Researcher: The target is a DUF1476 domain-containing protein from Hyphomicrobiales: MTTFDKREEAFEKQFVMDEELKFKAAARRNRLLGLWAAERLGLAGTEADSYARQVVVAEFDEGGDNAVVAKVNGDLAAKGVNPGEEEIRARMDELMAKAVAQVKAGL

The starting nanobody, numbered sequentially along its chain, is: DVQLVESGGGVVQPGGSLRLSCVASGYTVRYLIVGWYRQAPGKEREKVAHIDVDDYTEYADSAKGRFTISRDESKNTVYLQMNSLRPEDTAAYYCRAYILSRGEPYWGQGTLVTVSS

Co-folded model of the target and the binder:
Amino acid sequence: MTTFDKREEAFEKQFVMDEELKFKAAARRNRLLGLWAAERLGLAGTEADSYARQVVVAEFDEGGDNAVVAKVNGDLAAKGVNPGEEEIRARMDELMAKAVAQVKAGL
Amino acid sequence: DVQLVESGGGVVQPGGSLRLSCVASGYTVRYLIVGWYRQAPGKEREKVAHIDVDDYTEYADSAKGRFTISRDESKNTVYLQMNSLRPEDTAAYYCRAYILSRGEPYWGQGTLVTVSS
Repeated sequence: MTTFDKREEAFEKQFVMDEELKFKAAARRNRLLGLWAAERLGLAGTEADSYARQVVVAEFDEGGDNAVVAKVNGDLAAKGVNPGEEEIRARMDELMAKAVAQVKAGL
Repeated sequence: DVQLVESGGGVVQPGGSLRLSCVASGYTVRYLIVGWYRQAPGKEREKVAHIDVDDYTEYADSAKGRFTISRDESKNTVYLQMNSLRPEDTAAYYCRAYILSRGEPYWGQGTLVTVSS
């Protein structure tokens, strides 16, 4: 095994680890956002967990962060909270940073 | 490159069963949200079921109690077991995968299911 082979193997390992970090952080962020919204919807316990799971999956059904924003904003608006999409996106950015930190810390 | 290949479609009588397979290549099904969709002639495509990365499942009302979605990581495959089939289940069935870490959807080319007496 040459020096180039070792460097190529190290690069491939880092790429796989980076993909896993991105996956865990994205899932964590959407879960954290869902729990944040569930509290404001008056949900607790298993109902809050179920709502958070729905938020994680919203990206799948409608594609991308726009689907997550639309779901959370719409659900909150139906309860009269009305944060607006800009505030939801700002919250998602805060929670992504938190999610990345938590995943890196092994939490 | 991620590819999805569906199989297992065919012609069955009402009340019959079929198992659809969606084999992924180029990515592990472990990190995918996978759904089955169908489109009958002249109808809009609709979601039938999905399975998320934690193996939680959801079903359309038309599929509940009759269809089961499952994941087999060892074969890199997602299945849709369809029981008690009805003529209204006749459609092209498509597998859709979503890579959460990349924000990217992928579609298979479909497999045809015909339920007729």

Modeller: All structures and outcomes here come from computed predictions, not from measurements of binding.

Researcher: The first round is R102N, in the binder's CDR3, where the arginine forms a salt bridge with target E19. Is that a favourable change for binding?

Modeller: No, it is predicted to be unfavourable, and the variant has no reliable pose. Asparagine is shorter and uncharged, so the likely cost is the salt bridge.

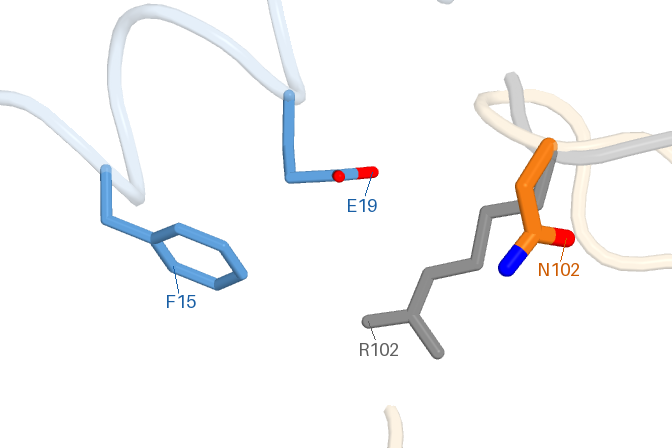
R102N near target F15 and E19, with the variant laid onto the earlier design's pose, the old side chain gray, the new one orange and target residues blue. Only one of the repeated predictions is pictured each time, with dashes for its possible hydrogen bonds; the text follows the consensus of the predictions, so the two can differ.

Researcher: Is R102L, replacing that same partner of target E19, a stronger binder than the parent sequence?

Modeller: No, it is predicted to be far weaker, with no dependable placement. Neither a polar nor a hydrophobic substitute serves, which suggests the positive charge matters.

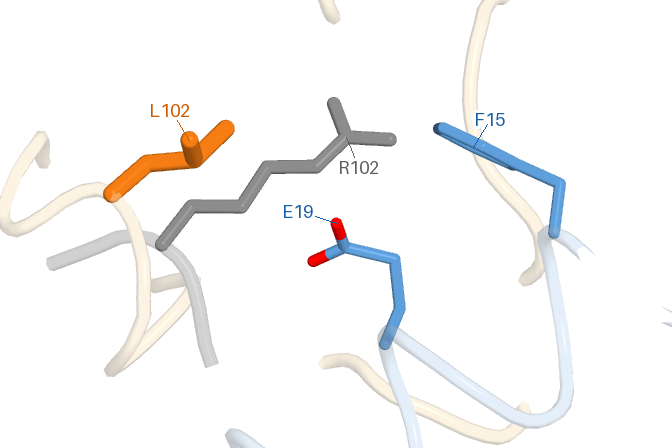
R102L with target F15 and E19.

Researcher: L100 in CDR3 rests against target F23, A26, A27 and E59. With L100R, does the binder hold on any differently?

Modeller: Yes, it is predicted to lose hold, and the pose is uncertain. That patch is largely hydrophobic and probably suits leucine better than a long, charged side chain.

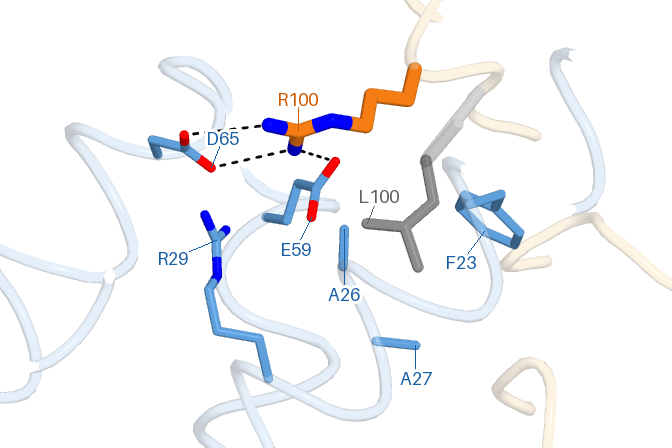
L100R with target F23, A26, A27, R29, E59 and D65.

Researcher: Y56 in CDR2 lies against target R53. Does Y56L tighten or loosen the complex?

Modeller: It loosens the modelled complex, leaving no trustworthy pose. An aromatic ring offers arginine a flat face, which leucine presumably cannot replace.

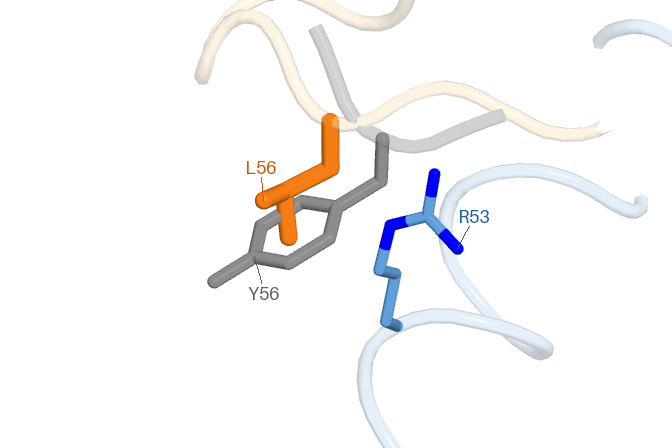
Y56L with target R53.

Researcher: G103 in CDR3 only grazes target E59. Any binding benefit from G103K?

Modeller: Yes, a predicted benefit, and it joins the parent sequence. The lysine forms salt bridges with target E59 and D65. These apparently outweigh its closeness to the positive target R29 and the loss of binder R96's packing against target F60.

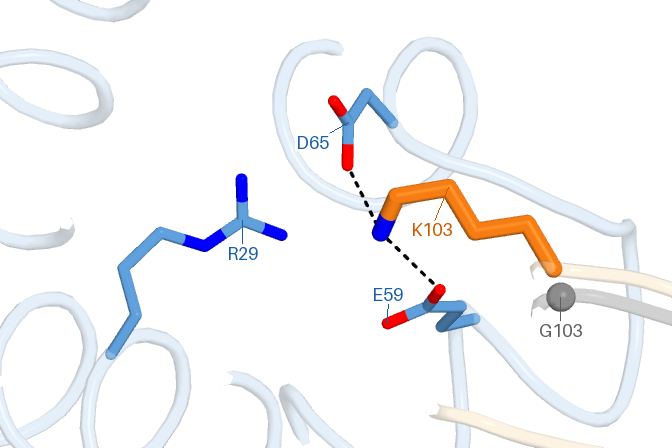
G103K with target R29, E59 and D65.

Researcher: V53 in CDR2 touches target F23. Is V53F a favourable change?

Modeller: Yes, the prediction is favourable, and it is carried forward. Phenylalanine keeps the F23 contact and also reaches target A27 and V56, probably covering hydrophobic surface that valine leaves open.

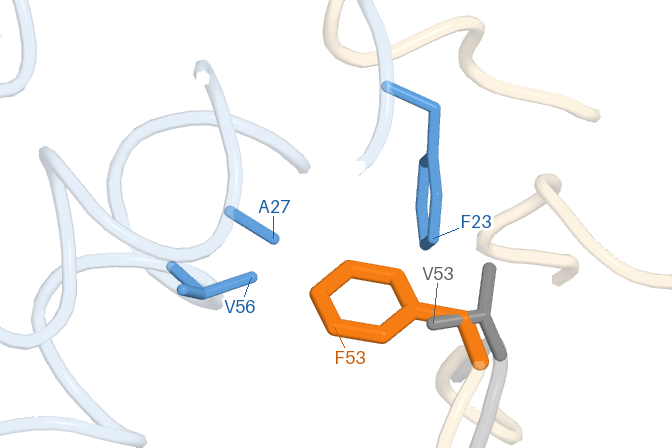
V53F with target F23, A27 and V56.

Researcher: G35 in CDR1 makes only faint contact with target F60. Is the G35I variant stronger than the parent sequence?

Modeller: No, it is predicted to be far weaker, with no reliable pose. Glycine may leave room that the F60 ring needs and a branched side chain would occupy.

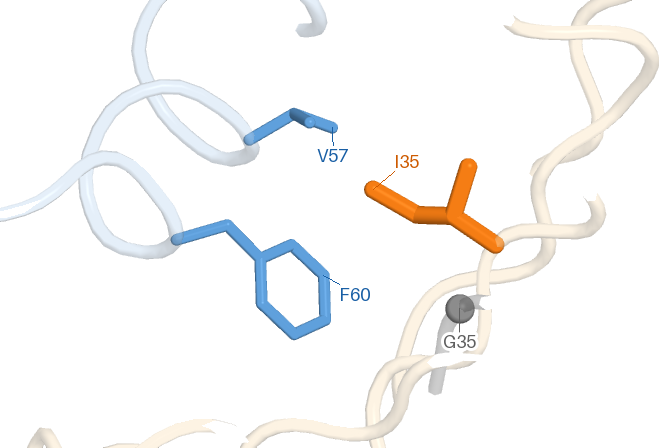
G35I with target V57 and F60.

Researcher: S101 in CDR3 now sits against target K22. Does S101D change the binder's hold?

Modeller: Yes, it loses hold in the model. Aspartate still touches K22, and both it and binder L100 gain contact with target F23. However, its negative charge lies close to target E19, and that repulsion is the likely problem.

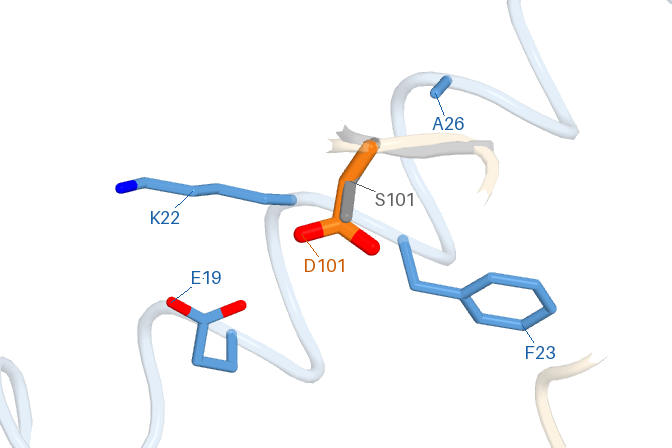
S101D with target E19, K22, F23 and A26.

Researcher: Does S101A, replacing the same serine beside target K22, tighten or loosen the complex?

Modeller: It tightens the modelled complex and enters the parent sequence. Alanine touches target K22 and F23, and binder L100 again gains F23. Aspartate makes those contacts too, so alanine's advantage is probably that it packs there without bringing a charge near E19.

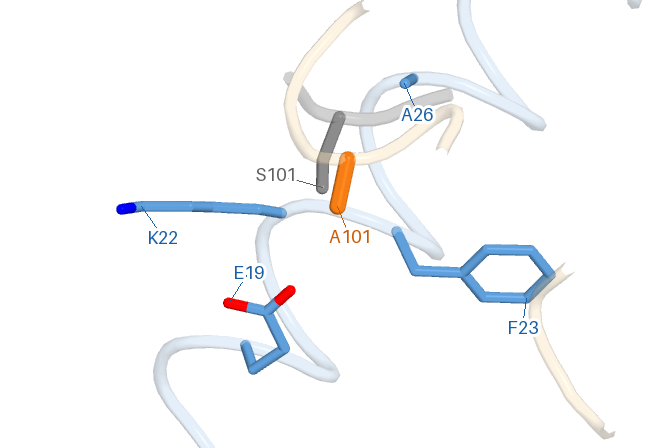
S101A with target E19, K22, F23 and A26.

Researcher: Y27 in CDR1 touches and hydrogen-bonds to target E19, while binder L100 covers target F23, A26 and A27. Any benefit from Y27R/L100S?

Modeller: None. The pair is a large predicted liability, with no dependable pose. Serine would give up hydrophobic packing and arginine would remove the tyrosine's contacts, but neither mutation appears alone, so their effects cannot be separated.

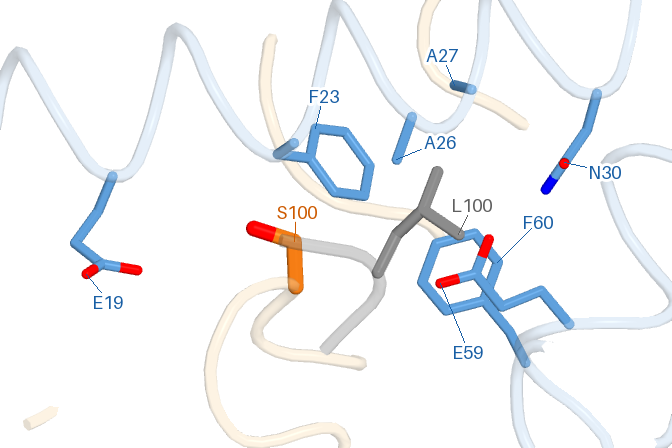
L100S with target E19, F23, A26, A27, N30, E59 and F60.

Researcher: Y31 in CDR1 leans on target E20 and F23. Is Y31H favourable?

Modeller: It is predicted to be neutral, so the parent sequence stays. Histidine keeps F23 but loses E20, suggesting that a smaller ring can do the essential packing.

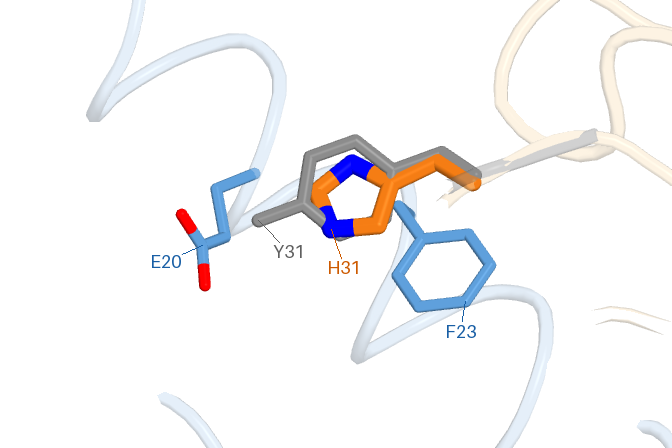
Y31H with target E20 and F23.

Researcher: Binder Y31 has those E20 and F23 contacts, and binder F53 touches target F23, A27 and V56. Is Y31R/F53P stronger than the parent sequence?

Modeller: No, it is predicted to be far weaker. The arginine keeps F23 and forms a salt bridge with E20, while the proline touches only F23. Lost hydrophobic coverage or a distorted CDR2 could outweigh the new bridge, though the pair doesn't isolate either mutation.

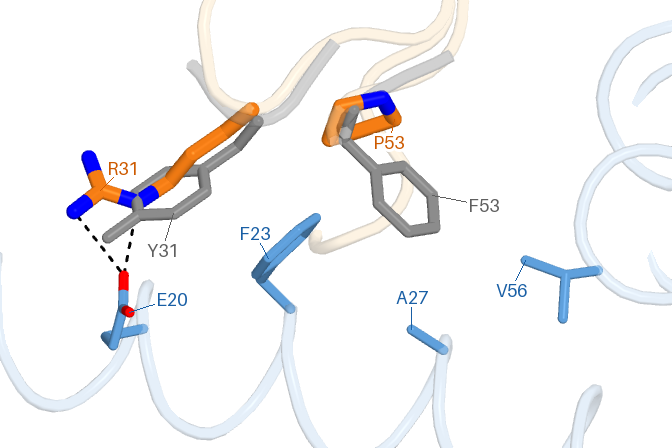
Y31R/F53P with target E20, F23, A27 and V56.

Researcher: H50 in CDR2 contacts target V57 and F60. With H50N, does the binder hold on differently?

Modeller: Not really. The predicted hold is about the same, and the mutation isn't kept this round. Asparagine retains F60 and gives up V57, but binder I33 and D52 now reach V57, and binder K47 reaches F60. The neighbours seem to compensate.

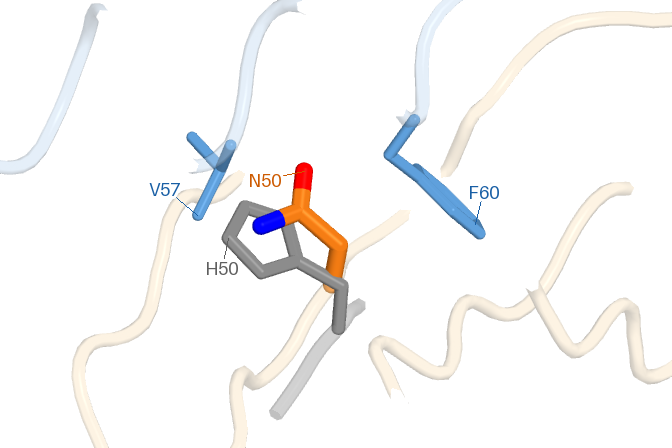
H50N with target V57 and F60.

Researcher: Y31H/H50N combines those mutations, replacing the tyrosine on target E20 and F23 and the histidine on target V57 and F60. Does it tighten or loosen the complex?

Modeller: It tightens the modelled complex, and both are carried forward. H31 now touches E20 as well as F23, and N50 touches F60. Binder K47 gains F60, binder D52 gains V57, and binder D54 adds a backbone hydrogen bond with target R53. Each mutation is neutral alone, so the gain belongs to the pair, perhaps because the smaller side chains let the binder settle differently.

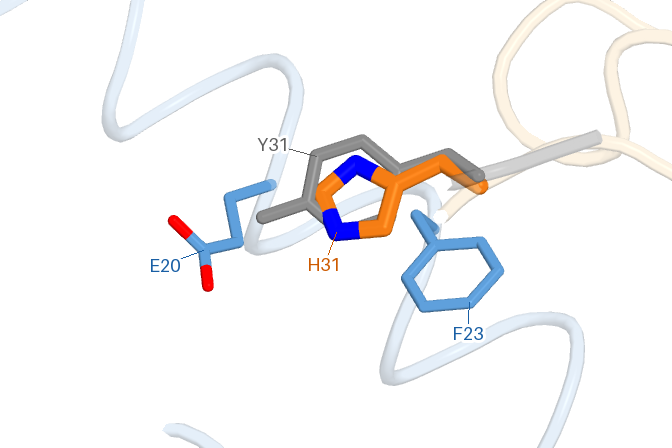
Y31H, from the Y31H/H50N pair, with target E20 and F23.

Researcher: Binder G35 still just brushes target F60. Any benefit from G35A?

Modeller: None. It is a large predicted liability. Alanine does pack against F60, but binder K47 and N50 lose that ring, and the hydrogen bond between binder D54 and target R53 disappears. Taken with isoleucine, this suggests even a methyl group crowds F60 out of position.

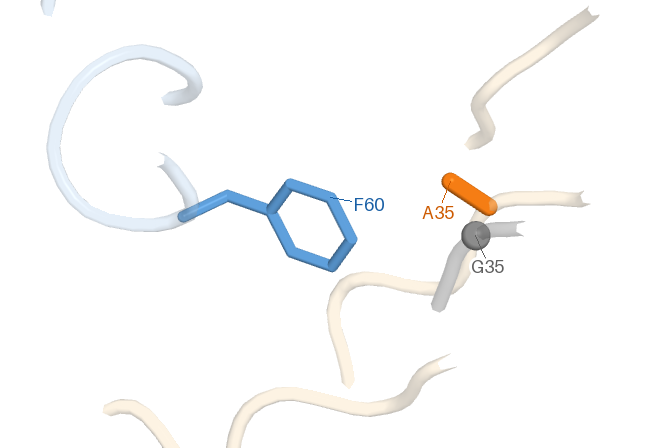
G35A with target F60.

Researcher: Binder Y56 now spans target R53, Q54 and V57, while binder R102 touches target E19 and forms its salt bridge. Is Y56L/R102M favourable?

Modeller: No, it is predicted to be strongly unfavourable, with no trustworthy pose. Y56L alone hurts the starting design, and methionine lacks a charge, like the other replacements for R102. Both probably contribute, in unknown shares.

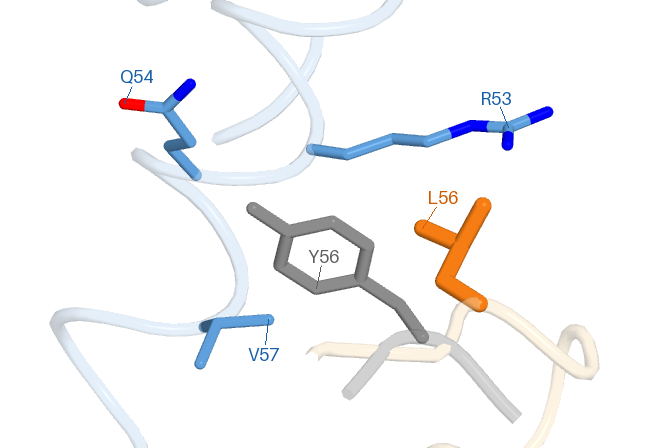
Y56L, from the Y56L/R102M pair, with target R53, Q54 and V57.

Researcher: R96 in CDR3 packs against target F60 and hydrogen-bonds to its backbone. Is R96H stronger than the parent sequence?

Modeller: No, it is predicted to be about equivalent, so arginine stays. Histidine keeps the packing without the hydrogen bond, which suggests that bond is dispensable here.

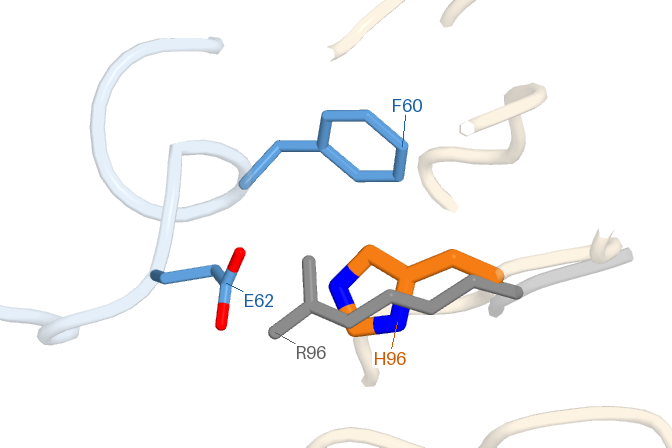
R96H with target F60 and E62.

Researcher: Which design comes out best overall?

Modeller: The one carrying Y31H/H50N/V53F/S101A/G103K. It is predicted to bind far better than the start, with a confidently modelled interface: DVQLVESGGGVVQPGGSLRLSCVASGYTVRHLIVGWYRQAPGKEREKVANIDFDDYTEYADSAKGRFTISRDESKNTVYLQMNSLRPEDTAAYYCRAYILARKEPYWGQGTLVTVSS

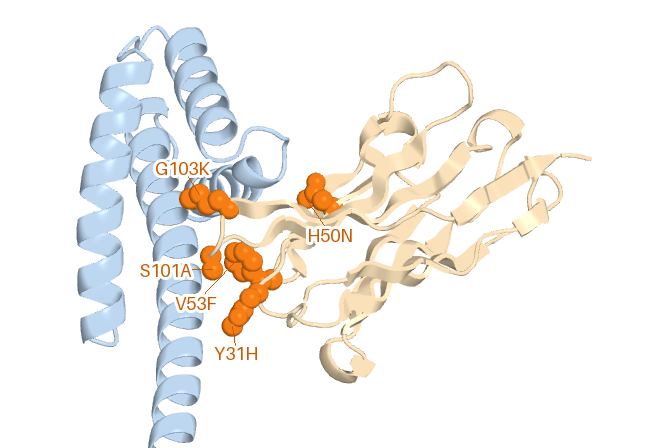
The whole final complex, with the target pale blue, the binder pale orange and side chains that differ from the start as orange spheres.

Researcher: What does this target want from a binder?

Modeller: The predictions favour hydrophobic coverage of the helical surface around target F23, supplied by leucine at binder position 100, phenylalanine at 53 and a small, uncharged alanine at 101. They also favour positive charges facing the target's acidic residues: arginine at 102 for E19, and lysine at 103 for E59 and D65.

Target F60 appears to need space, with glycine at binder position 35 and I33, Y37, K47, N50, R96 and Y98 around it, although those neighbours are mostly untested. Tyrosine is preferred over leucine at 56, against target R53. Histidine at 31 and asparagine at 50 help only together, and 96 tolerates histidine.

The models argue against a side chain at 35, a negative charge at 101 beside target E19, an uncharged residue at 102, and trading the leucine at 100 for a charged or polar residue.